# Nanobody mutations against a Planctobacterium marinum DUF413 protein

The site on the DUF413 domain-containing protein from Planctobacterium marinum posed a mixed chemical problem. Its helices and loops placed nonpolar side chains beside acidic and amide groups, so a binder had to cover greasy surface without stranding polar atoms away from water or a partner. All structures and binding effects described here were computed, and none was measured.

Target sequence: MQLEQGFVVAEPFRDQLNFPYGFGKSGDFSINEARLLATLGARLSKLEQGIVEPQNQVEEAFVDMCISMREPTTIVERLWRKYLRLTTTRRFHTLHGCSRVHSKDTGPTELVEEL

Starting nanobody (VHH, 121 residues): QVQLVESGGGSVQAGGSLRLSCAASGYVDSIVLMAWFRQAPGKGDERVAVIFLITSWTNYADSVKGRFTISQDNAKNTVYLQMNSLKPEDTALYYCASKSKTENGGLEWNWGQGTQVTVSS

Structure prediction before any mutation:
């Protein structure tokens, strides 16, 4: 079983809807970010969705970041949050007209402000 | 759309036990995990326990390990939080949450109204 940054490497990750020319050509990601996302994104998605169990402490920490209100602390954790921000169109309206004024609001209510 | 309804809160003396329930309804097939959070006065939210519904993988905050147990009843679309050896510092508003798949392939949180737990010495 091959690891990258402590994560199990599975199938390559692509997002044809949001990044039809790949992550590296979008202007949103550095070369290293694009490589990591293409290598790890499928595994990260599966971990976040609970389709697979975390296999080591690195993957457990990632799942903890996904299910808690803590800030991302690793390059992979920050990269995944960045990818989610860029692919969520609803947040356009929230960032444009709304202040997410307090860090305590980053958890339970922030993503549902579309109410 | 997922709706969450908590029950089982109340007042108990230190050392006692309570069991919270969270029933999910609506698009329950979209739910990937359910969790319990708590908010004490003047504190931020704390994730207390989580269960991933497919794998039954669980995780707990360090402050509750060994005392609290999260479990699921898939037939009733319900999760429970068994709280044993309660301490005054466990006093908080406990609320249920779910993380669910959206039509766009993302995930979103849904929140219950919460149930008050008060632990007196």
């Amino acid at each position: 079983m091959q690891l990258e940054q402590g994560f199990v490497v599975a199938e390559p990750f692509r997002d044809q809807l949001n990044f039809p020319y790949g992550f590296g050509k979008s202007g949103d990601f550095s070369i290293n970010e694009a490589r990591l996302l293409a290598t790890l994104g499928a595994r990260l998605s599966k971990l976040e969705q609970g389709i697979v169990e975390p296999q080591n402490q690195v993957e457990e920490a990632f799942v903890d970041m996904c299910i808690s209100m803590r800030e991302p602390t690793t390059i992979v954790e920050r990269l995944w949050r960045k990818y989610l921000r860029l692919t969520t169109t609803r947040r356009f309206h929230t960032l444009h007209g709304c202040s997410r004024v307090h860090s305590k609001d980053t958890g339970p209510t922030e993503l549902v402000e579309e109410l | 759309q997922v709706q969450l309804v908590e029950s089982g809160g109340g007042s108990v003396q230190a050392g006692g036990s309570l069991r919270l329930s969270c029933a999910a309804s609506g698009y329950v097939d979209s739910i990937v995990l359910m969790a319990w959070f708590r908010q004490a006065p003047g504190k931020g939210d704390e994730r207390v326990a989580v269960i991933f519904l497919i794998t039954s993988w669980t995780n707990y905050a360090d402050s509750v390990k060994g005392r609290f147990t999260i479990s699921q009843d898939n037939a009733k679309n319900t999760v429970y939080l068994q709280m044993n050896s309660l301490k005054p510092e466990d006093t908080a508003l406990y609320y249920c949450a779910s993380k669910s798949k959206t039509e766009n392939g993302g995930l979103e949180w849904n929140w219950g109204q919460g149930t008050q737990v008060t632990v007196s010495s």

Residues are numbered sequentially along each chain, not by an antibody scheme. In the starting model, the binder's CDR2 lay against the target loop running from G50 to P54 and the helical residues V63 and I67. CDR3 met target E48, Q49 and I67, while the binder's framework residue R47 formed a salt bridge with target D64. Each candidate was made from the incumbent, the best design up to that point, and compared with it.

## F52S

Binder F52, in CDR2, rested against target Q49, G50, V63 and I67. When F52S was modeled, the complex was destabilized, and the starting design remained the incumbent. The candidate could not be placed reliably on the target. Small, polar serine probably left bare the nonpolar surface that the ring had covered.

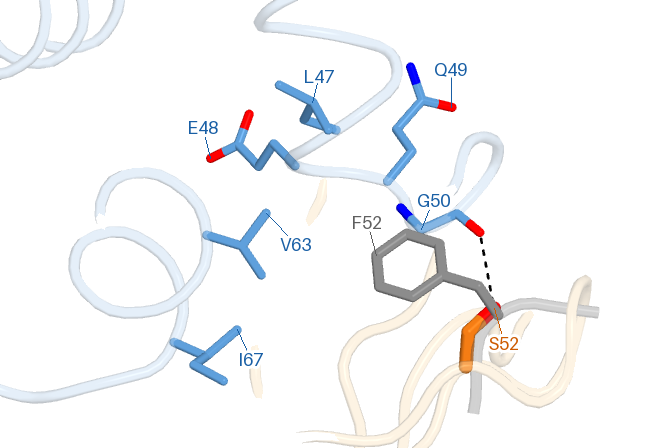
F52S beside target Q49, G50, V63 and I67, with the old side chain in gray, the new one in orange and target residues in blue. These views use one predicted model apiece and draw its polar contacts as dashes; a bond that most other predictions lack is treated as absent in the text.

## F52D

F52D exchanged the same ring, which spanned target Q49, G50, V63 and I67, for aspartate. The prediction marked this variant as strongly affinity-lowering, and F52 stayed. No dependable binding geometry emerged. Beyond the loss of the ring, a likely cost was putting a negative charge against valine and isoleucine in an already acidic neighborhood.

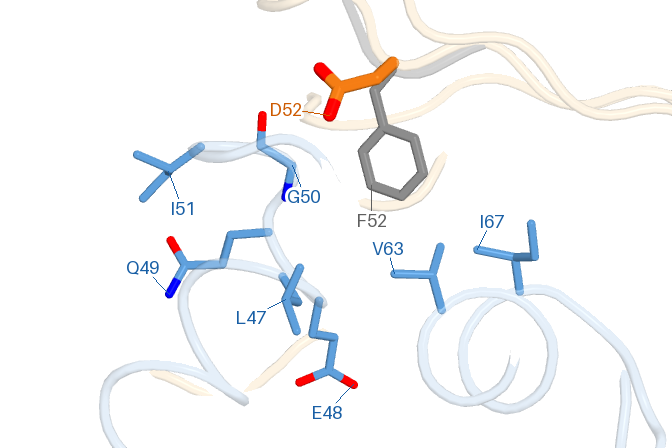
F52D laid onto the earlier design's pose, with target L47 through I51, V63 and I67.

## K99R

In CDR3, binder K99 made a salt bridge with target E48 and a hydrogen bond to the backbone of target C66. Computed against the incumbent, K99R came out positive for binding and was carried forward.

Arginine kept both interactions, and the binder shifted so that its R47 gained a hydrogen bond to the backbone of target I67. The longer side chain, with its broad guanidinium group, may have held the same partners while letting the framework settle more favorably.

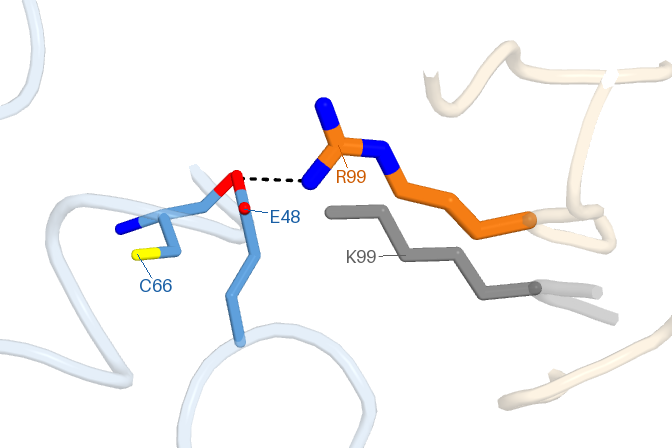
K99R with target E48 and C66.

## T55F

Binder T55, in CDR2, now lay against target V52 and E53. With T55F in place, the binder was predicted to fall far short of the incumbent, and the mutation was dropped. Its position on the target was uncertain. A phenyl ring may have been too bulky for a spot so close to the target loop.

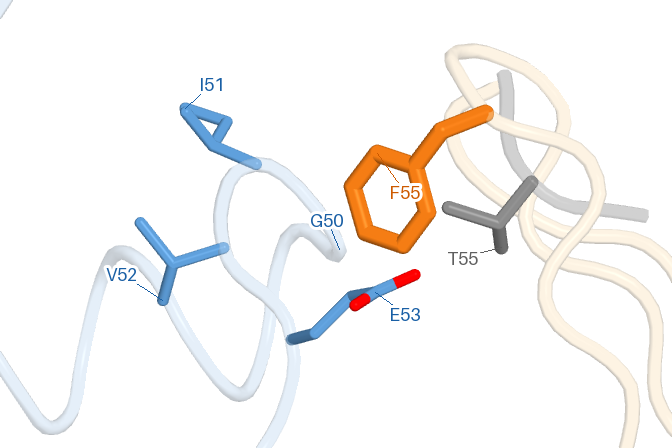
T55F beside target G50, I51, V52 and E53.

## L107N

L107N put an amide in place of the CDR3 leucine that leaned on target E48. The mutant was classified as affinity-reducing in the prediction and was not kept.

Asparagine only grazed E48. The binder moved, its R99 gaining a hydrogen bond to the E48 backbone while its R47 lost the one to target I67. The new bond apparently did not repay that loss and the reduced nonpolar contact.

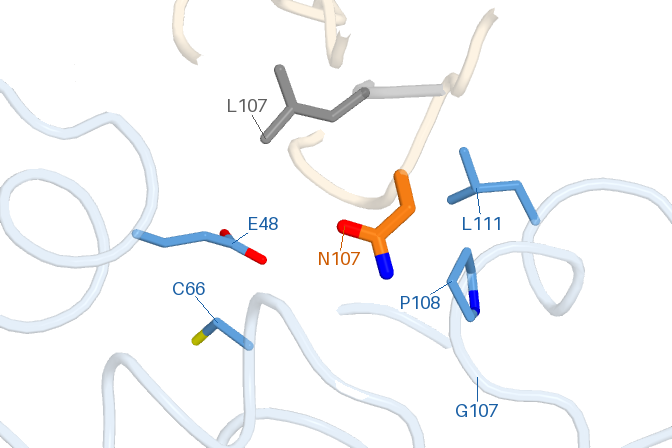
L107N with the old binder laid onto the new pose, showing target E48, C66, G107, P108 and L111.

## W109L

Binder W109, also in CDR3, sat against target I67. When W109L was modeled, the complex was greatly destabilized, so tryptophan was retained. The model gave no trustworthy arrangement of the two chains. Since leucine is also nonpolar, the size or flat shape of the indole probably mattered, whether for covering I67 or for supporting CDR3.

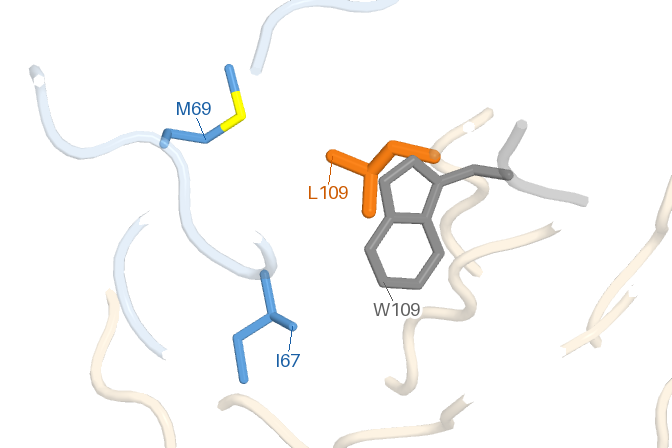
W109L with target I67 and M69.

## L107F

L107F replaced the binder leucine next to target E48 with an aromatic residue. This variant was annotated as affinity-enhancing in the prediction and became the incumbent, now carrying K99R+L107F.

Phenylalanine contacted both target E48 and Q49. As the pose adjusted, binder L33 reached target I67 and binder K101 formed a hydrogen bond to Q49. A flat ring can lie along the methylene groups of glutamate and glutamine, which may have seated CDR3 better.

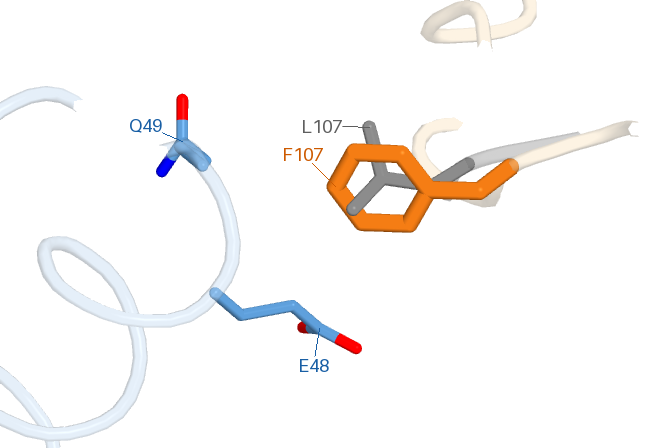
L107F with target E48 and Q49.

## T55W

T55W introduced an indole where the binder's threonine met target V52 and E53. The computed outcome against the incumbent was strongly negative for binding, and T55 stayed. No contacts could be assigned with confidence. Together with T55F, this suggested too little room for a large ring, although loss of the threonine hydroxyl could also have contributed.

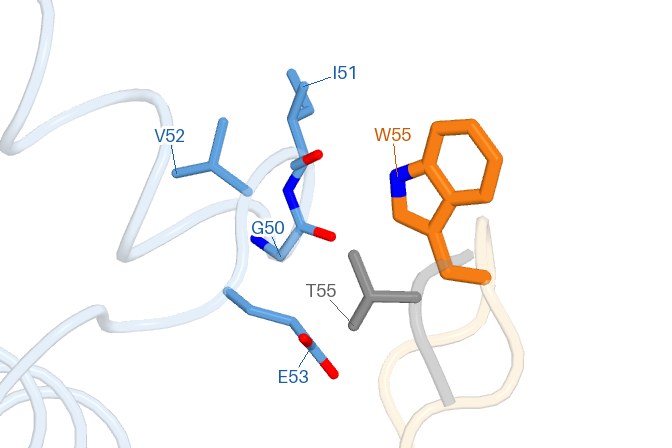
T55W beside the target loop from G50 to E53.

## R99I

Binder R99 paired with target E48, donated a hydrogen bond to the C66 backbone and touched I67. R99I was classified as sharply reducing predicted affinity and was discarded. The binding mode was unresolved. Isoleucine can form neither of those polar interactions, and its nonpolar character was presumably no substitute, even near I67.

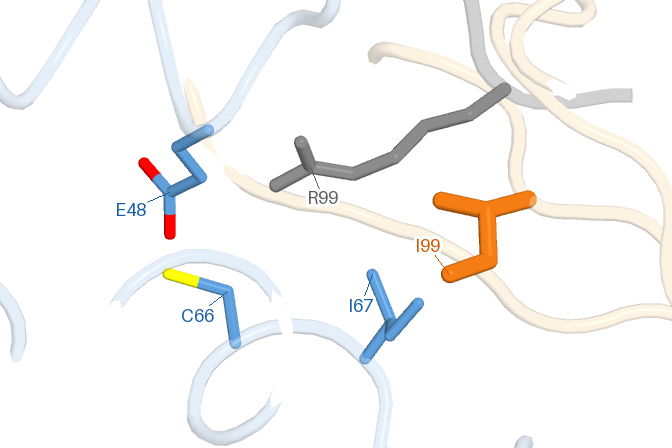
R99I with target E48, C66 and I67.

## I54P

Binder I54, in CDR2, made only marginal contact with target G50. With I54P in place, the binder outperformed the incumbent in predicted binding, and K99R+L107F+I54P was carried forward.

Proline nestled against G50, and neighboring binder T55 gained a hydrogen bond to the G50 backbone. Glycine has no side chain to shield its backbone, and a compact, rigid proline may have held CDR2 in a shape suited to that close approach.

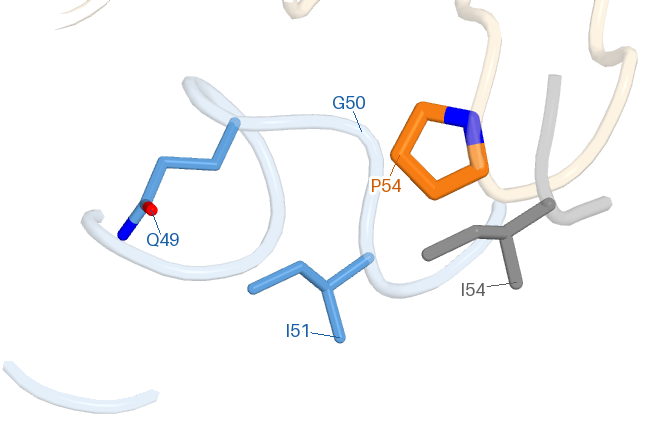
I54P with target Q49, G50 and I51.

## F107N

The ring of binder F107 lay across target E48 and Q49. When F107N was modeled, the complex lost much of its stability, and the incumbent stood. The candidate had no well-defined placement. As in the earlier comparison with leucine, asparagine seemed too small and polar to provide the contact surface favored here.

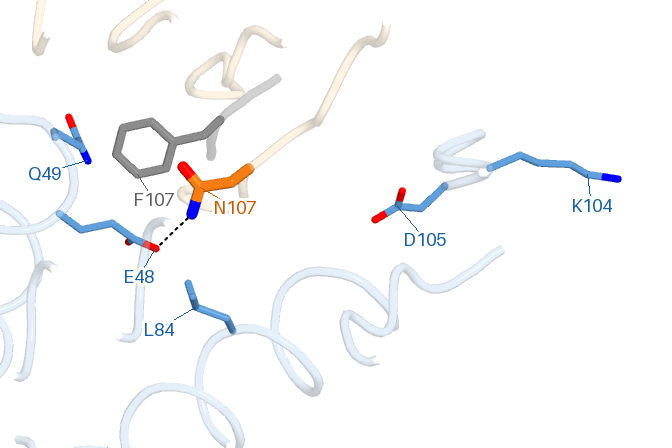
F107N with target E48, Q49, L84, K104 and D105.

## F107Y

F107Y added a hydroxyl to the binder ring that covered target E48 and Q49. The variant was predicted to be roughly affinity-preserving, so F107 was left in place. Tyrosine maintained the contact with E48 but not with Q49. This suggested that an aromatic face on E48 mattered more than reaching Q49, and that the hydroxyl brought no net benefit.

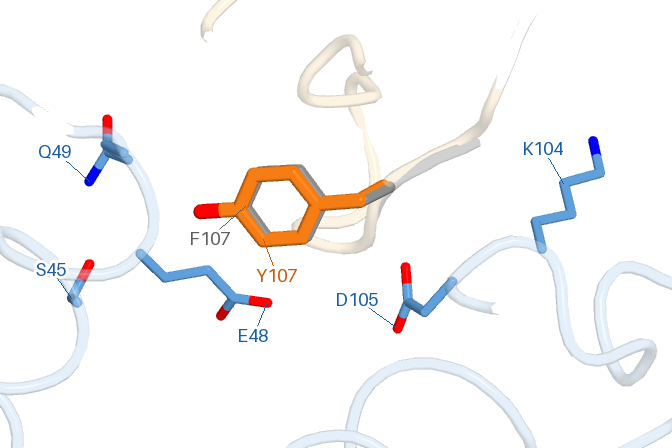
F107Y with target S45, E48, Q49, K104 and D105.

## F107M

F107M swapped the ring on target E48 and Q49 for a flexible thioether chain. Computed against the incumbent, it was markedly negative for binding and was not adopted.

Methionine still touched E48, but binder W57 lost contact with target E60, and binder R99 with target I67. Tyrosine had given up Q49 without evident cost, so the likelier explanation was that a rigid ring helped keep other parts of the interface aligned.

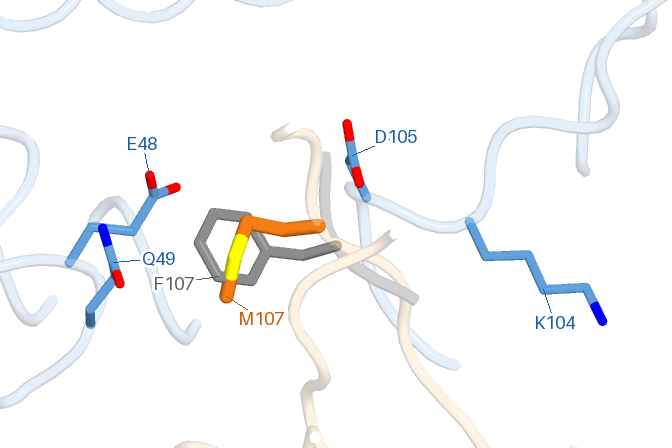
F107M with target E48, Q49, K104 and D105.

## G105K

Binder G105, in CDR3, only brushed target T88 and R91. The prediction classed G105K as strongly affinity-reducing, and glycine was kept.

Lysine formed a salt bridge with target D15, hydrogen-bonded to Y83 and lay along R91, while binder K101 lost its hydrogen bond to target Q49. These contacts did not explain so large a drop. The loop may have depended on a backbone conformation that glycine adopts more easily.

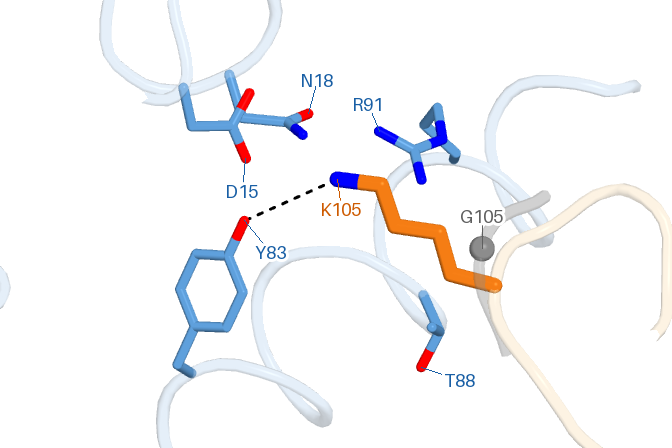
G105K with target D15, N18, Y83, T88 and R91.

## W57F

Binder W57, in CDR2, covered the target's E53, P54 and E60. With W57F in place, the modeled binder underperformed the incumbent by a wide margin, and W57 stayed.

The smaller ring retained target E53 and P54 but missed E60. Binder F52 also lost contact with target Q49, and binder R99 with target I67. The full indole probably both spanned this patch and braced nearby contacts.

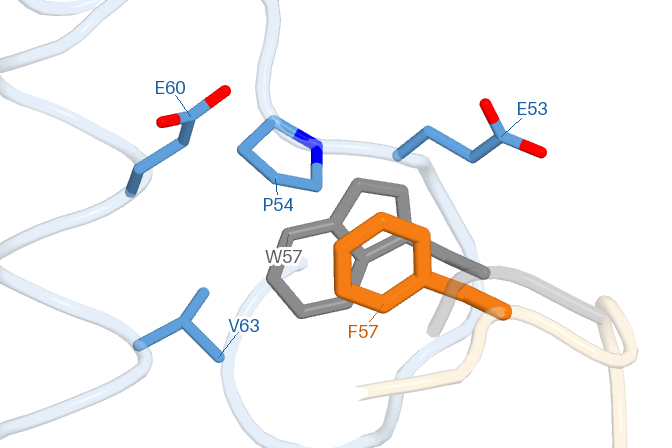
W57F with target E53, P54, E60 and V63.

## F52I

F52I placed a branched aliphatic side chain where the binder's ring met target Q49, G50, V63 and I67. When it was modeled, the complex was severely destabilized, leaving the incumbent unchanged. No reliable pose was found. Taken with serine and aspartate, isoleucine suggested that this position needed the reach and flatness of phenylalanine as well as its hydrophobicity.

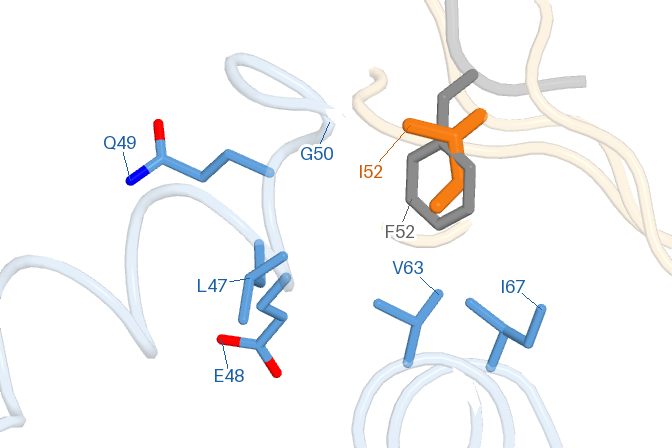
F52I with target L47 through G50, V63 and I67.

## P54H

Binder P54 rested on target G50. The computed effect of P54H relative to the incumbent was negative for binding, and proline was retained.

Histidine contacted target I51 instead, and the binder shifted. Its T55 lost the hydrogen bond to the G50 backbone, and its F52 came away from target I67. This fitted the idea that proline helped by positioning the neighboring CDR2 residues.

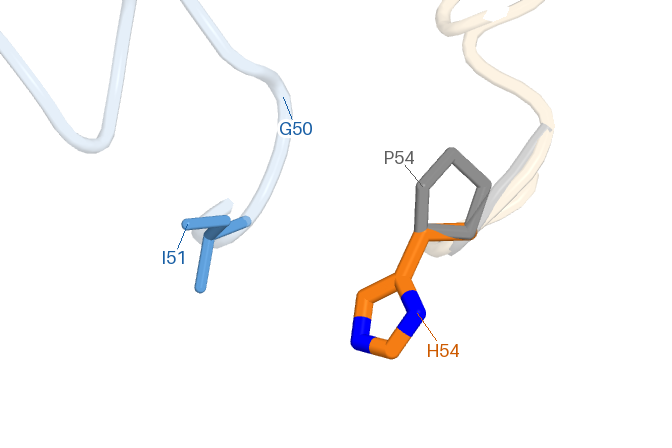
P54H with the old binder laid onto the new pose, showing target G50 and I51.

## I54P+K99R+L107F

The best design overall carried I54P+K99R+L107F. It was predicted to bind far better than the starting nanobody, and its interface was modeled with confidence.

Final sequence: QVQLVESGGGSVQAGGSLRLSCAASGYVDSIVLMAWFRQAPGKGDERVAVIFLPTSWTNYADSVKGRFTISQDNAKNTVYLQMNSLKPEDTALYYCASRSKTENGGFEWNWGQGTQVTVSS

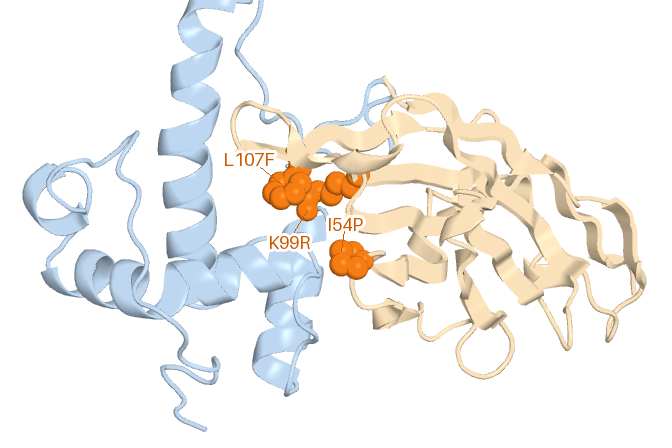
The whole final complex, with the target in pale blue, the binder in pale orange and the side chains of I54P+K99R+L107F as orange spheres.

## What the predictions favored

The predictions favored a binder that surrounded target I67 while pairing with the acids nearby. Binder L33, R47, V50, F52, R99 and W109 all contacted I67, and the two arginines also formed salt bridges, R47 with target D64 and R99 with target E48. Position 99 did best with a long, positively charged side chain, arginine ahead of lysine.

Aromatic binder residues appeared to carry much of the interface: phenylalanine at 52, tryptophan at 57 and 109, and phenylalanine or tyrosine at 107. Near target G50, the preference was for compact residues, with proline at binder position 54 and a threonine at 55 that hydrogen-bonded to the target backbone.

The changes to avoid, on these predictions, were smaller or nonaromatic replacements for those rings, bulky aromatics at 55, histidine at 54 and loss of the charge at 99. Binder position 105 was better left as glycine than changed to lysine, even though lysine made a new salt bridge.